Target, a YlxR domain-containing protein from Bacillota: MIKKEKRIPLRKCTICGEHKDKFNLIRVVKNKDEGISVDLTYKKNGRGAYICKSMECYEKAKKSSRLKNALQSNIDEKIYEKIKEIIMNS

Starting nanobody (both chains numbered sequentially): EVQLVESGGGVVQPGGSLRLSCAASGFTFSSYMMAWYRQAAGIERELIASIYLSGDADYVDSVKGRFTISRDNSENTMYLQMNSLRAEDTGLYYCARVNVARPGHNYWGQGTLVTVSS

Folding the sequences together gives this model.
Amino acid sequence: MIKKEKRIPLRKCTICGEHKDKFNLIRVVKNKDEGISVDLTYKKNGRGAYICKSMECYEKAKKSSRLKNALQSNIDEKIYEKIKEIIMNS
Amino acid sequence: EVQLVESGGGVVQPGGSLRLSCAASGFTFSSYMMAWYRQAAGIERELIASIYLSGDADYVDSVKGRFTISRDNSENTMYLQMNSLRAEDTGLYYCARVNVARPGHNYWGQGTLVTVSS
């Protein structure tokens, strides 16, 4: 019996442009009801942007408008704090 | 080794309130992101609230404004205050230690049952 290997869904990091397995990226989502949030389920409805689980991409994100532009919304500092915590606990 | 024990579930009427507790042991509680999940009959467990080390929280839309997640690191305990309960909140509520490196591979408690019925 032949096992069918799952396709790895790739996403592009908004900051560095690398393509990675989406589960190796942090998803930040914009939706109507919550606005901007970190999506730990990878399943929330809404426009998503992905960031590497690295301090390098975190620091670049904080200094740039790339996440704001990808989500077409201002990004609360608490979102950046949550991203950092996920990286530090990875 | 890692143990998560939920309590505080019960039967309540719509509009009522419950407070769930999750007693944690076997790990450094203050170093981990924690979450509440719930499971209705015949449905996969769903994340409903998560709490960061900072104490900041995220909620799914269906519970936002009604549920409050919190933690007391000195007591190794996480809480879920549930207000304005609805019939659709009925389910088995699980405490989880979140595994951010391997999503979906959390440590789980046994669950505590919440029934909202008139």

All structures and outcomes described here are computational predictions of the interface, not measurements.

## Round 1

M33H and S50E replace binder M33 in CDR1, which rests against target L40, and S50 in CDR2, which grazes it. The pair is predicted to be damaging and is dropped. No reliable pose emerges; polar side chains may suit the leucine poorly.

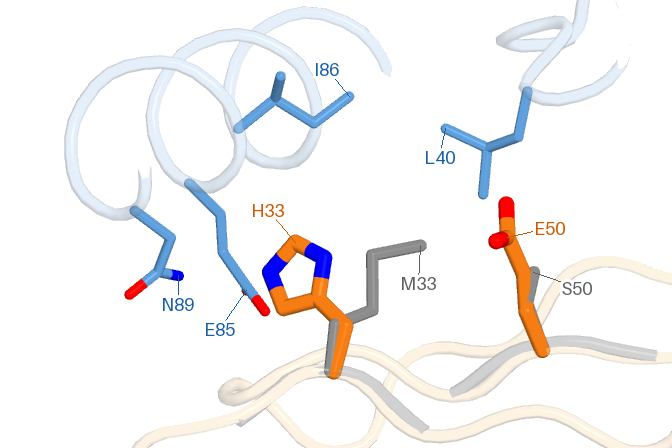
M33H and S50E overlaid on the earlier pose near target L40, E85, I86 and N89, with old side chains gray, new ones orange and target residues blue. Only one of the repeated predictions is pictured each time, with dashes for its possible hydrogen bonds; the discussion ignores those that don't recur across predictions.

## Round 2

L53F and S54T alter CDR2, where L53 contacts target E85 and forms a backbone hydrogen bond to it, while S54 only brushes it. The variant scores below the starting design and is discarded. Its placement is uncertain, so contacts cannot explain the loss.

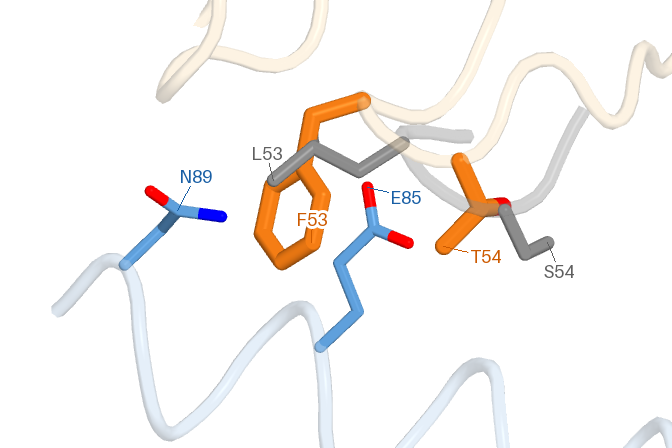
L53F and S54T beside target E85 and N89.

## Round 3

Y52M replaces a CDR2 ring lying against target helix residues K82, E85 and I86. D56N neutralizes an aspartate touching target K78 near the like-charged E81. The variant comes out behind in the prediction, and the starting design stays. No dependable pose results; losing the ring or the charge may be responsible.

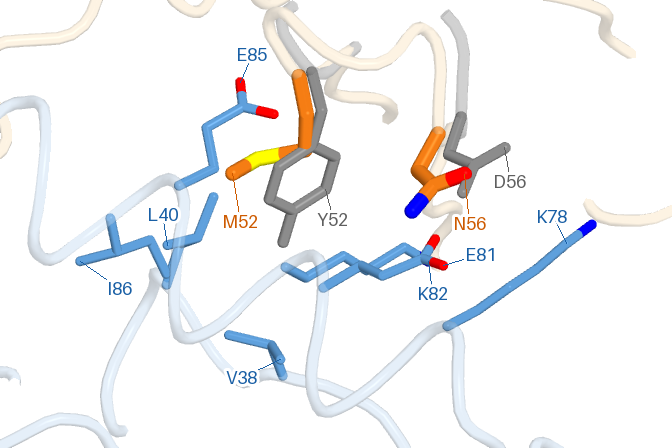
Y52M and D56N overlaid on the earlier pose near target K78, E81, K82, E85 and I86.

## Round 4

Y52W enlarges the ring facing target K82, E85 and I86, and L53T replaces the leucine on E85. The pair is predicted to be advantageous and becomes the running best. Binder W52 keeps the helix contacts and also reaches target V38 and L40. Binder T53 adds a side-chain hydrogen bond to target E85, and binder D56 gains a salt bridge with target K82. Both wider hydrophobic coverage and the new hydroxyl may contribute.

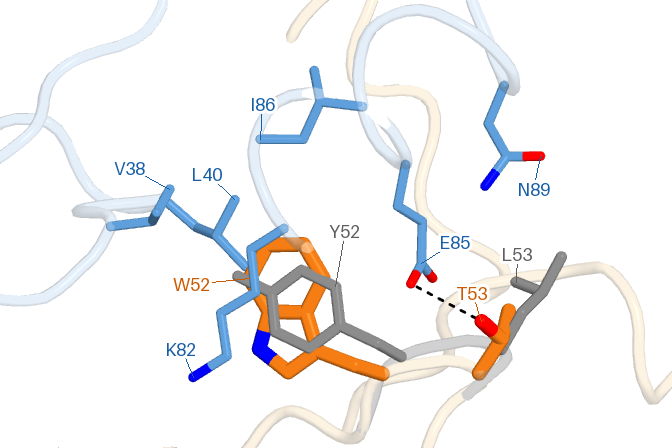
Y52W and L53T with target V38, L40, K82, E85 and I86.

## Round 5

W52H shrinks the ring spanning target V38, L40 and the helix, while A101Y enlarges a CDR3 residue touching target S90. The variant scores far below the running best and is set aside. It cannot be placed reliably, perhaps because histidine covers less of the hydrophobic patch, although the tyrosine may also interfere.

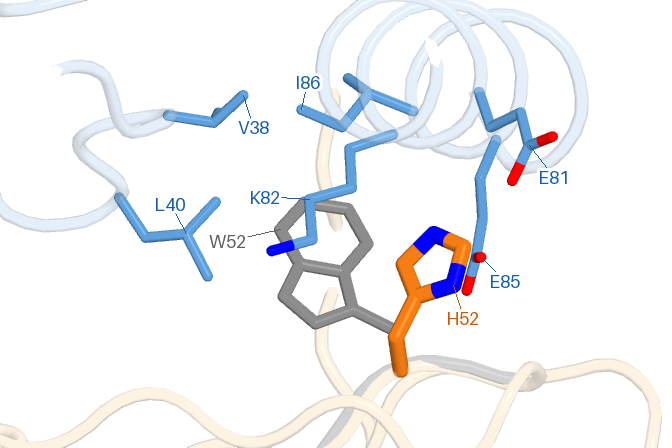
W52H overlaid on the earlier pose near target V38, L40, K82, E85 and I86.

## Round 6

Y32K changes a CDR1 residue with no stable target contact, and W52Y restores tyrosine where tryptophan covers target V38, L40 and the helix. The pair is predicted to be tolerated, scoring about level, and the running best is unchanged. Binder K32 grazes target N89. Binder Y52 keeps only the helix contacts, and D56 loses its bridge to target K82. Meanwhile, framework L47 reaches target L40 and framework D61 escapes the like charge of target D33, which may compensate.

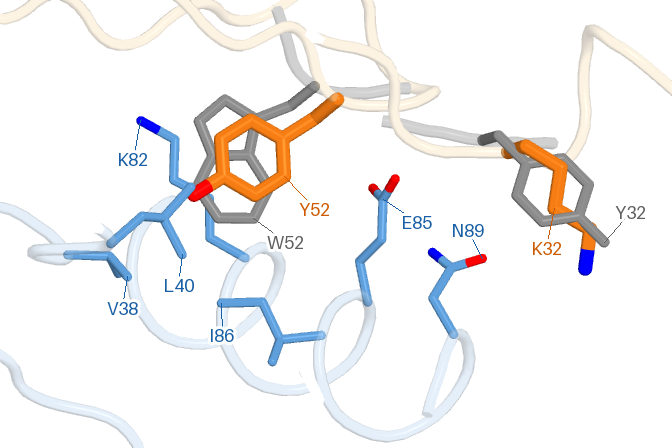
W52Y and Y32K with target V38, L40, K82, E85, I86 and N89.

## Round 7

S50G removes a side chain that skims target L40, and A101R replaces the alanine against target S90. This design comes out ahead in the prediction, and both mutations are kept. Binder G50 makes no lasting contact. Binder R101 lies against target K53 and forms hydrogen bonds with the target backbone at K53 and I87, plausibly securing CDR3, though its effect is not isolated.

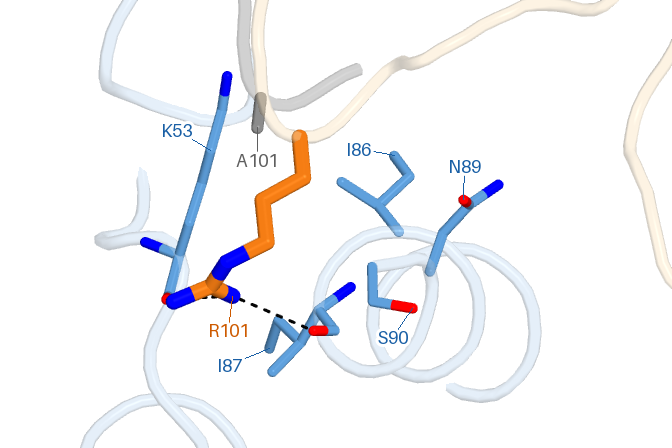
A101R with target K53, I86, I87, N89 and S90.

## Round 8

M33I places a branched side chain where methionine meets target L40, and G50S restores serine in place of the noncontacting glycine. The variant is predicted to bind far better and becomes the running best. Binder I33 touches target L40 and E85, and binder S50 again skims L40. In CDR3, V98 gains contact with target L40 and P103 with target F23. Closer nonpolar packing may explain the gain, which comes even though binder R101 loses its hydrogen bonds.

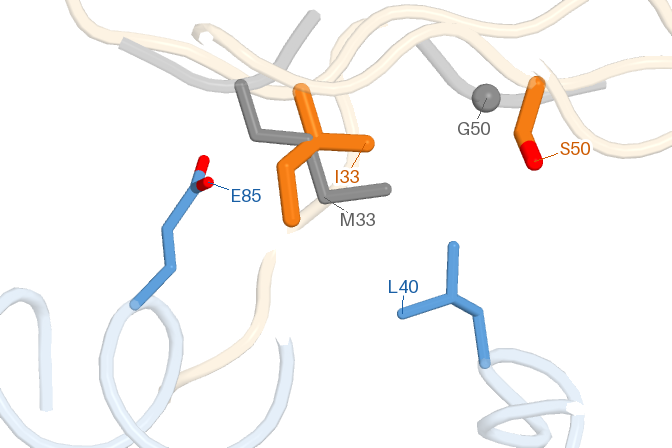
M33I and G50S beside target L40 and E85.

## Round 9

W52F trims the ring covering target V38, L40 and the helix, and T53L removes the hydroxyl bonded to target E85. The pair is predicted to be severely damaging and is not kept. Binder F52 misses target V38 and I86, L53 retains only its backbone bond to target E85, and binder D56 loses its bridge to target K82. Reduced coverage and weaker polar pairing probably both matter.

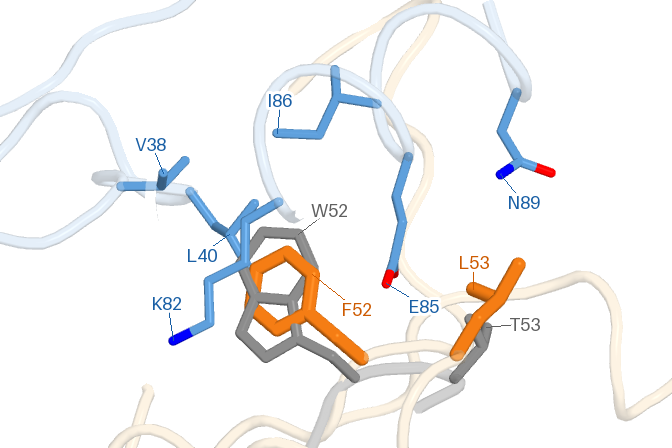
W52F and T53L with target V38, L40, K82, E85 and I86.

## Round 10

W52V removes the ring between target L40 and the helix, while D56E lengthens an aspartate that now forms salt bridges with target K78 and K82. The prediction puts this variant far behind, and it is dropped. No trustworthy pose is found. Valine may leave a gap, and glutamate may misplace the charge.

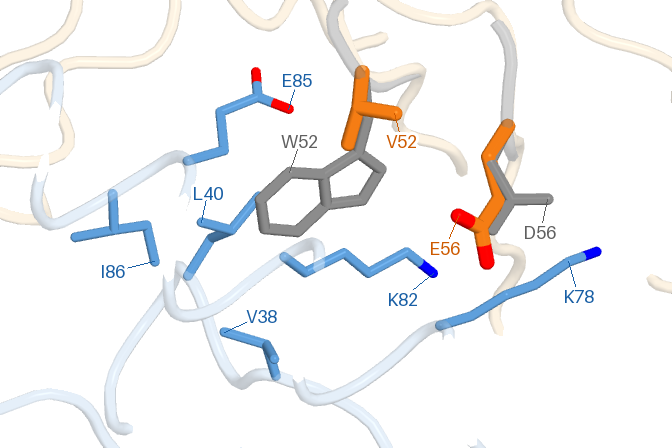
W52V and D56E overlaid on the earlier pose near target V38, L40, K78 and K82.

## Round 11

W52L puts leucine on the same target patch. V100I enlarges a CDR3 valine that touches target I86 and N89 and makes a backbone hydrogen bond to target K53. Predicted binding is far worse, so the running best stands. The pose is unresolved; leucine may lack the reach of tryptophan, or isoleucine may crowd the helix.

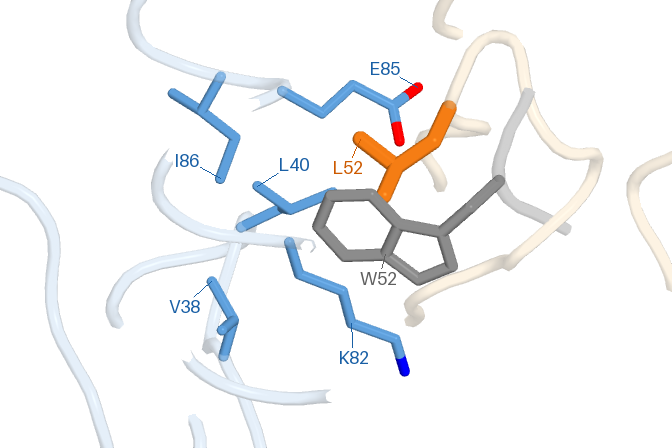
W52L with target V38, L40, K82, E85 and I86.

## Round 12

I33Y introduces a ring where isoleucine meets target L40 and E85, and R101N shortens the residue on target S90. Scoring far below the running best, the variant is discarded. Binder Y33 contacts target E85 and I86 but leaves L40, while binder N101 keeps target S90 and hydrogen-bonds to K53. The pose shifts, separating binder D56 and V100 from target K78 and N89, respectively, as packing partners. Tyrosine may be too bulky here.

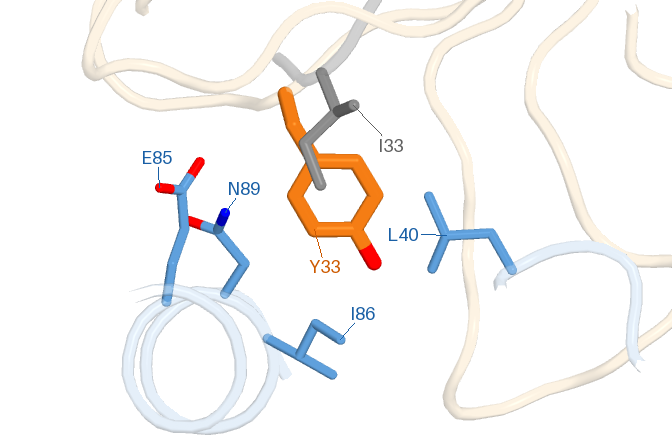
I33Y with target L40, E85, I86 and N89.

## Round 13

I33G deletes the side chain on target L40 and E85, and W52E swaps the neighboring tryptophan on that patch for an acid. Together they are predicted to be highly damaging, and neither is retained. No pose is well supported, plausibly because hydrophobic packing is stripped away and a negative charge approaches target E85.

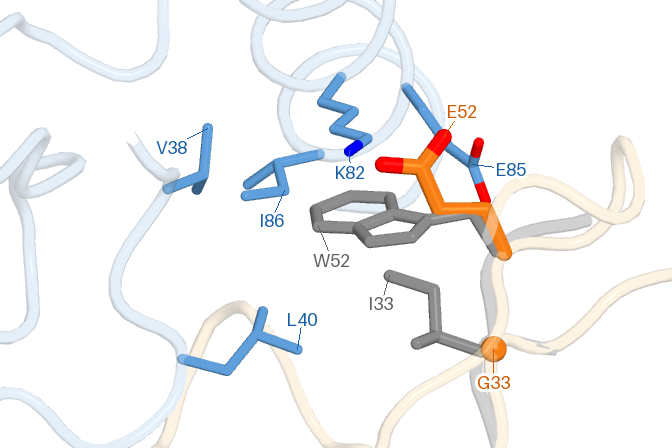
W52E and I33G overlaid on the earlier pose near target V38, L40, K82, E85 and I86.

## Round 14

T53D replaces the threonine bonded to target E85, and V98K replaces the CDR3 valine against target L40. The variant comes out far behind in the prediction and is dropped. Binder D53 sits close to the like-charged target E85, and binder K98 scarcely reaches target L40. Binder D58 trades its salt bridge with target K82 for one with K44. Repulsion and lost packing likely outweigh the new polar contacts elsewhere.

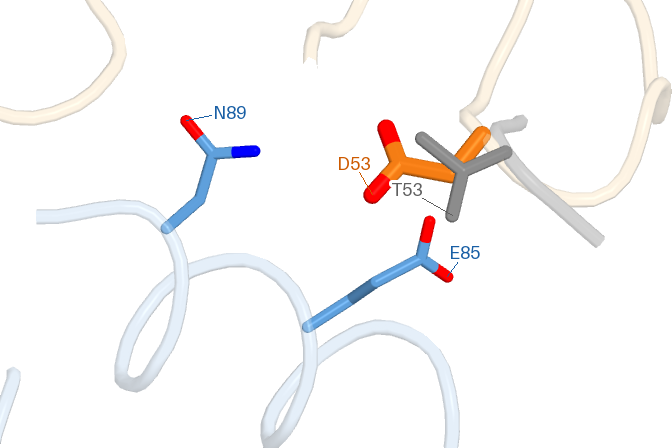
T53D beside target E85 and N89.

## Round 15

W52Y and R101A restore starting residues where tryptophan spans target V38, L40 and the helix and arginine touches target S90. The result scores below the running best, which is retained. Binder A101 still touches target S90, but binder Y52 misses target V38 and L40. Binder D56 loses target K82, and binder V98 loses target L40. Because W52Y is tolerated in round 6, its cost may depend on the surrounding residues, or the arginine may matter more than its contacts suggest.

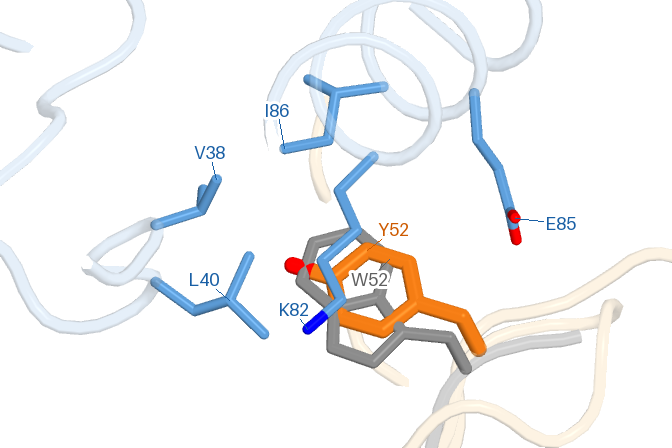
W52Y with target V38, L40, K82, E85 and I86.

## Round 16

S31Y enlarges a CDR1 serine grazing target N89, and W52H replaces the tryptophan across target V38, L40 and the helix. The variant is predicted to bind far worse and is not adopted. Binder Y31 still only grazes target N89. Binder H52 hydrogen-bonds to target E85 but loses V38, L40 and I86, suggesting that the bond cannot replace hydrophobic coverage.

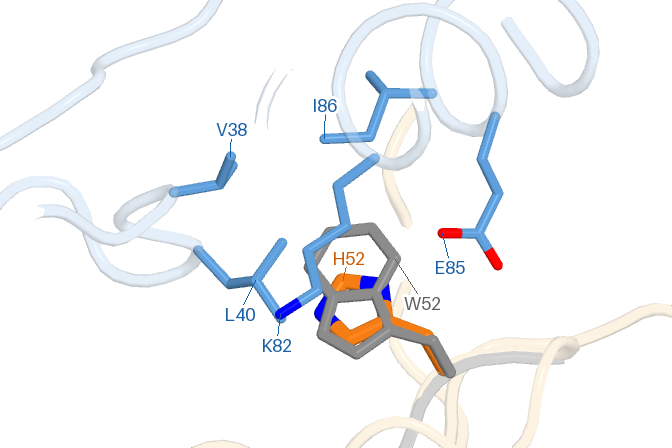
W52H with target V38, L40, K82, E85 and I86.

## Final design

The overall best comes from round 8 and carries M33I, Y52W, L53T and A101R. It scores far above the start, with a confidently predicted interface.

Final sequence: EVQLVESGGGVVQPGGSLRLSCAASGFTFSSYIMAWYRQAAGIERELIASIWTSGDADYVDSVKGRFTISRDNSENTMYLQMNSLRAEDTGLYYCARVNVRRPGHNYWGQGTLVTVSS

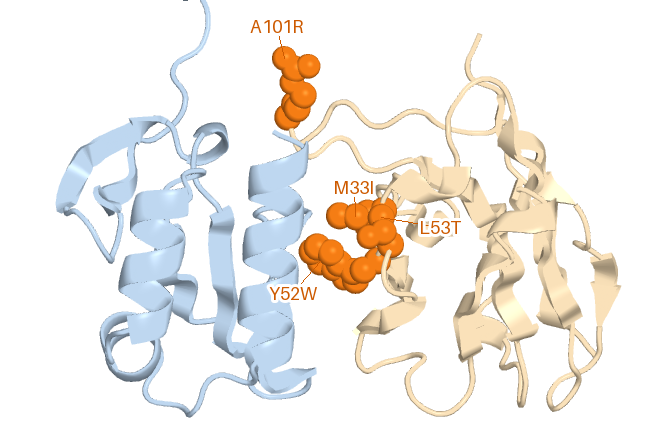
The final complex, with the target pale blue, the binder pale orange and side chains that differ from the start as orange spheres.

Because mutations come in pairs, individual preferences are inferred. The predictions favor hydrophobic coverage of target V38, L40 and I86, supplied by a broad tryptophan at binder position 52 and compact, branched side chains at 33, 98 and 100. Around this core, they favor a small hydrogen-bond donor at binder position 53 for target E85, and aspartates at 56 and 58 facing the target's helix lysines, K78 and K82. Arginine at binder position 101 may help, although its role is unclear. The predictions argue against smaller side chains at 52 (tyrosine is only sometimes tolerated), glycine or rings at 33, negative charge beside target E85, and charged residues against target L40.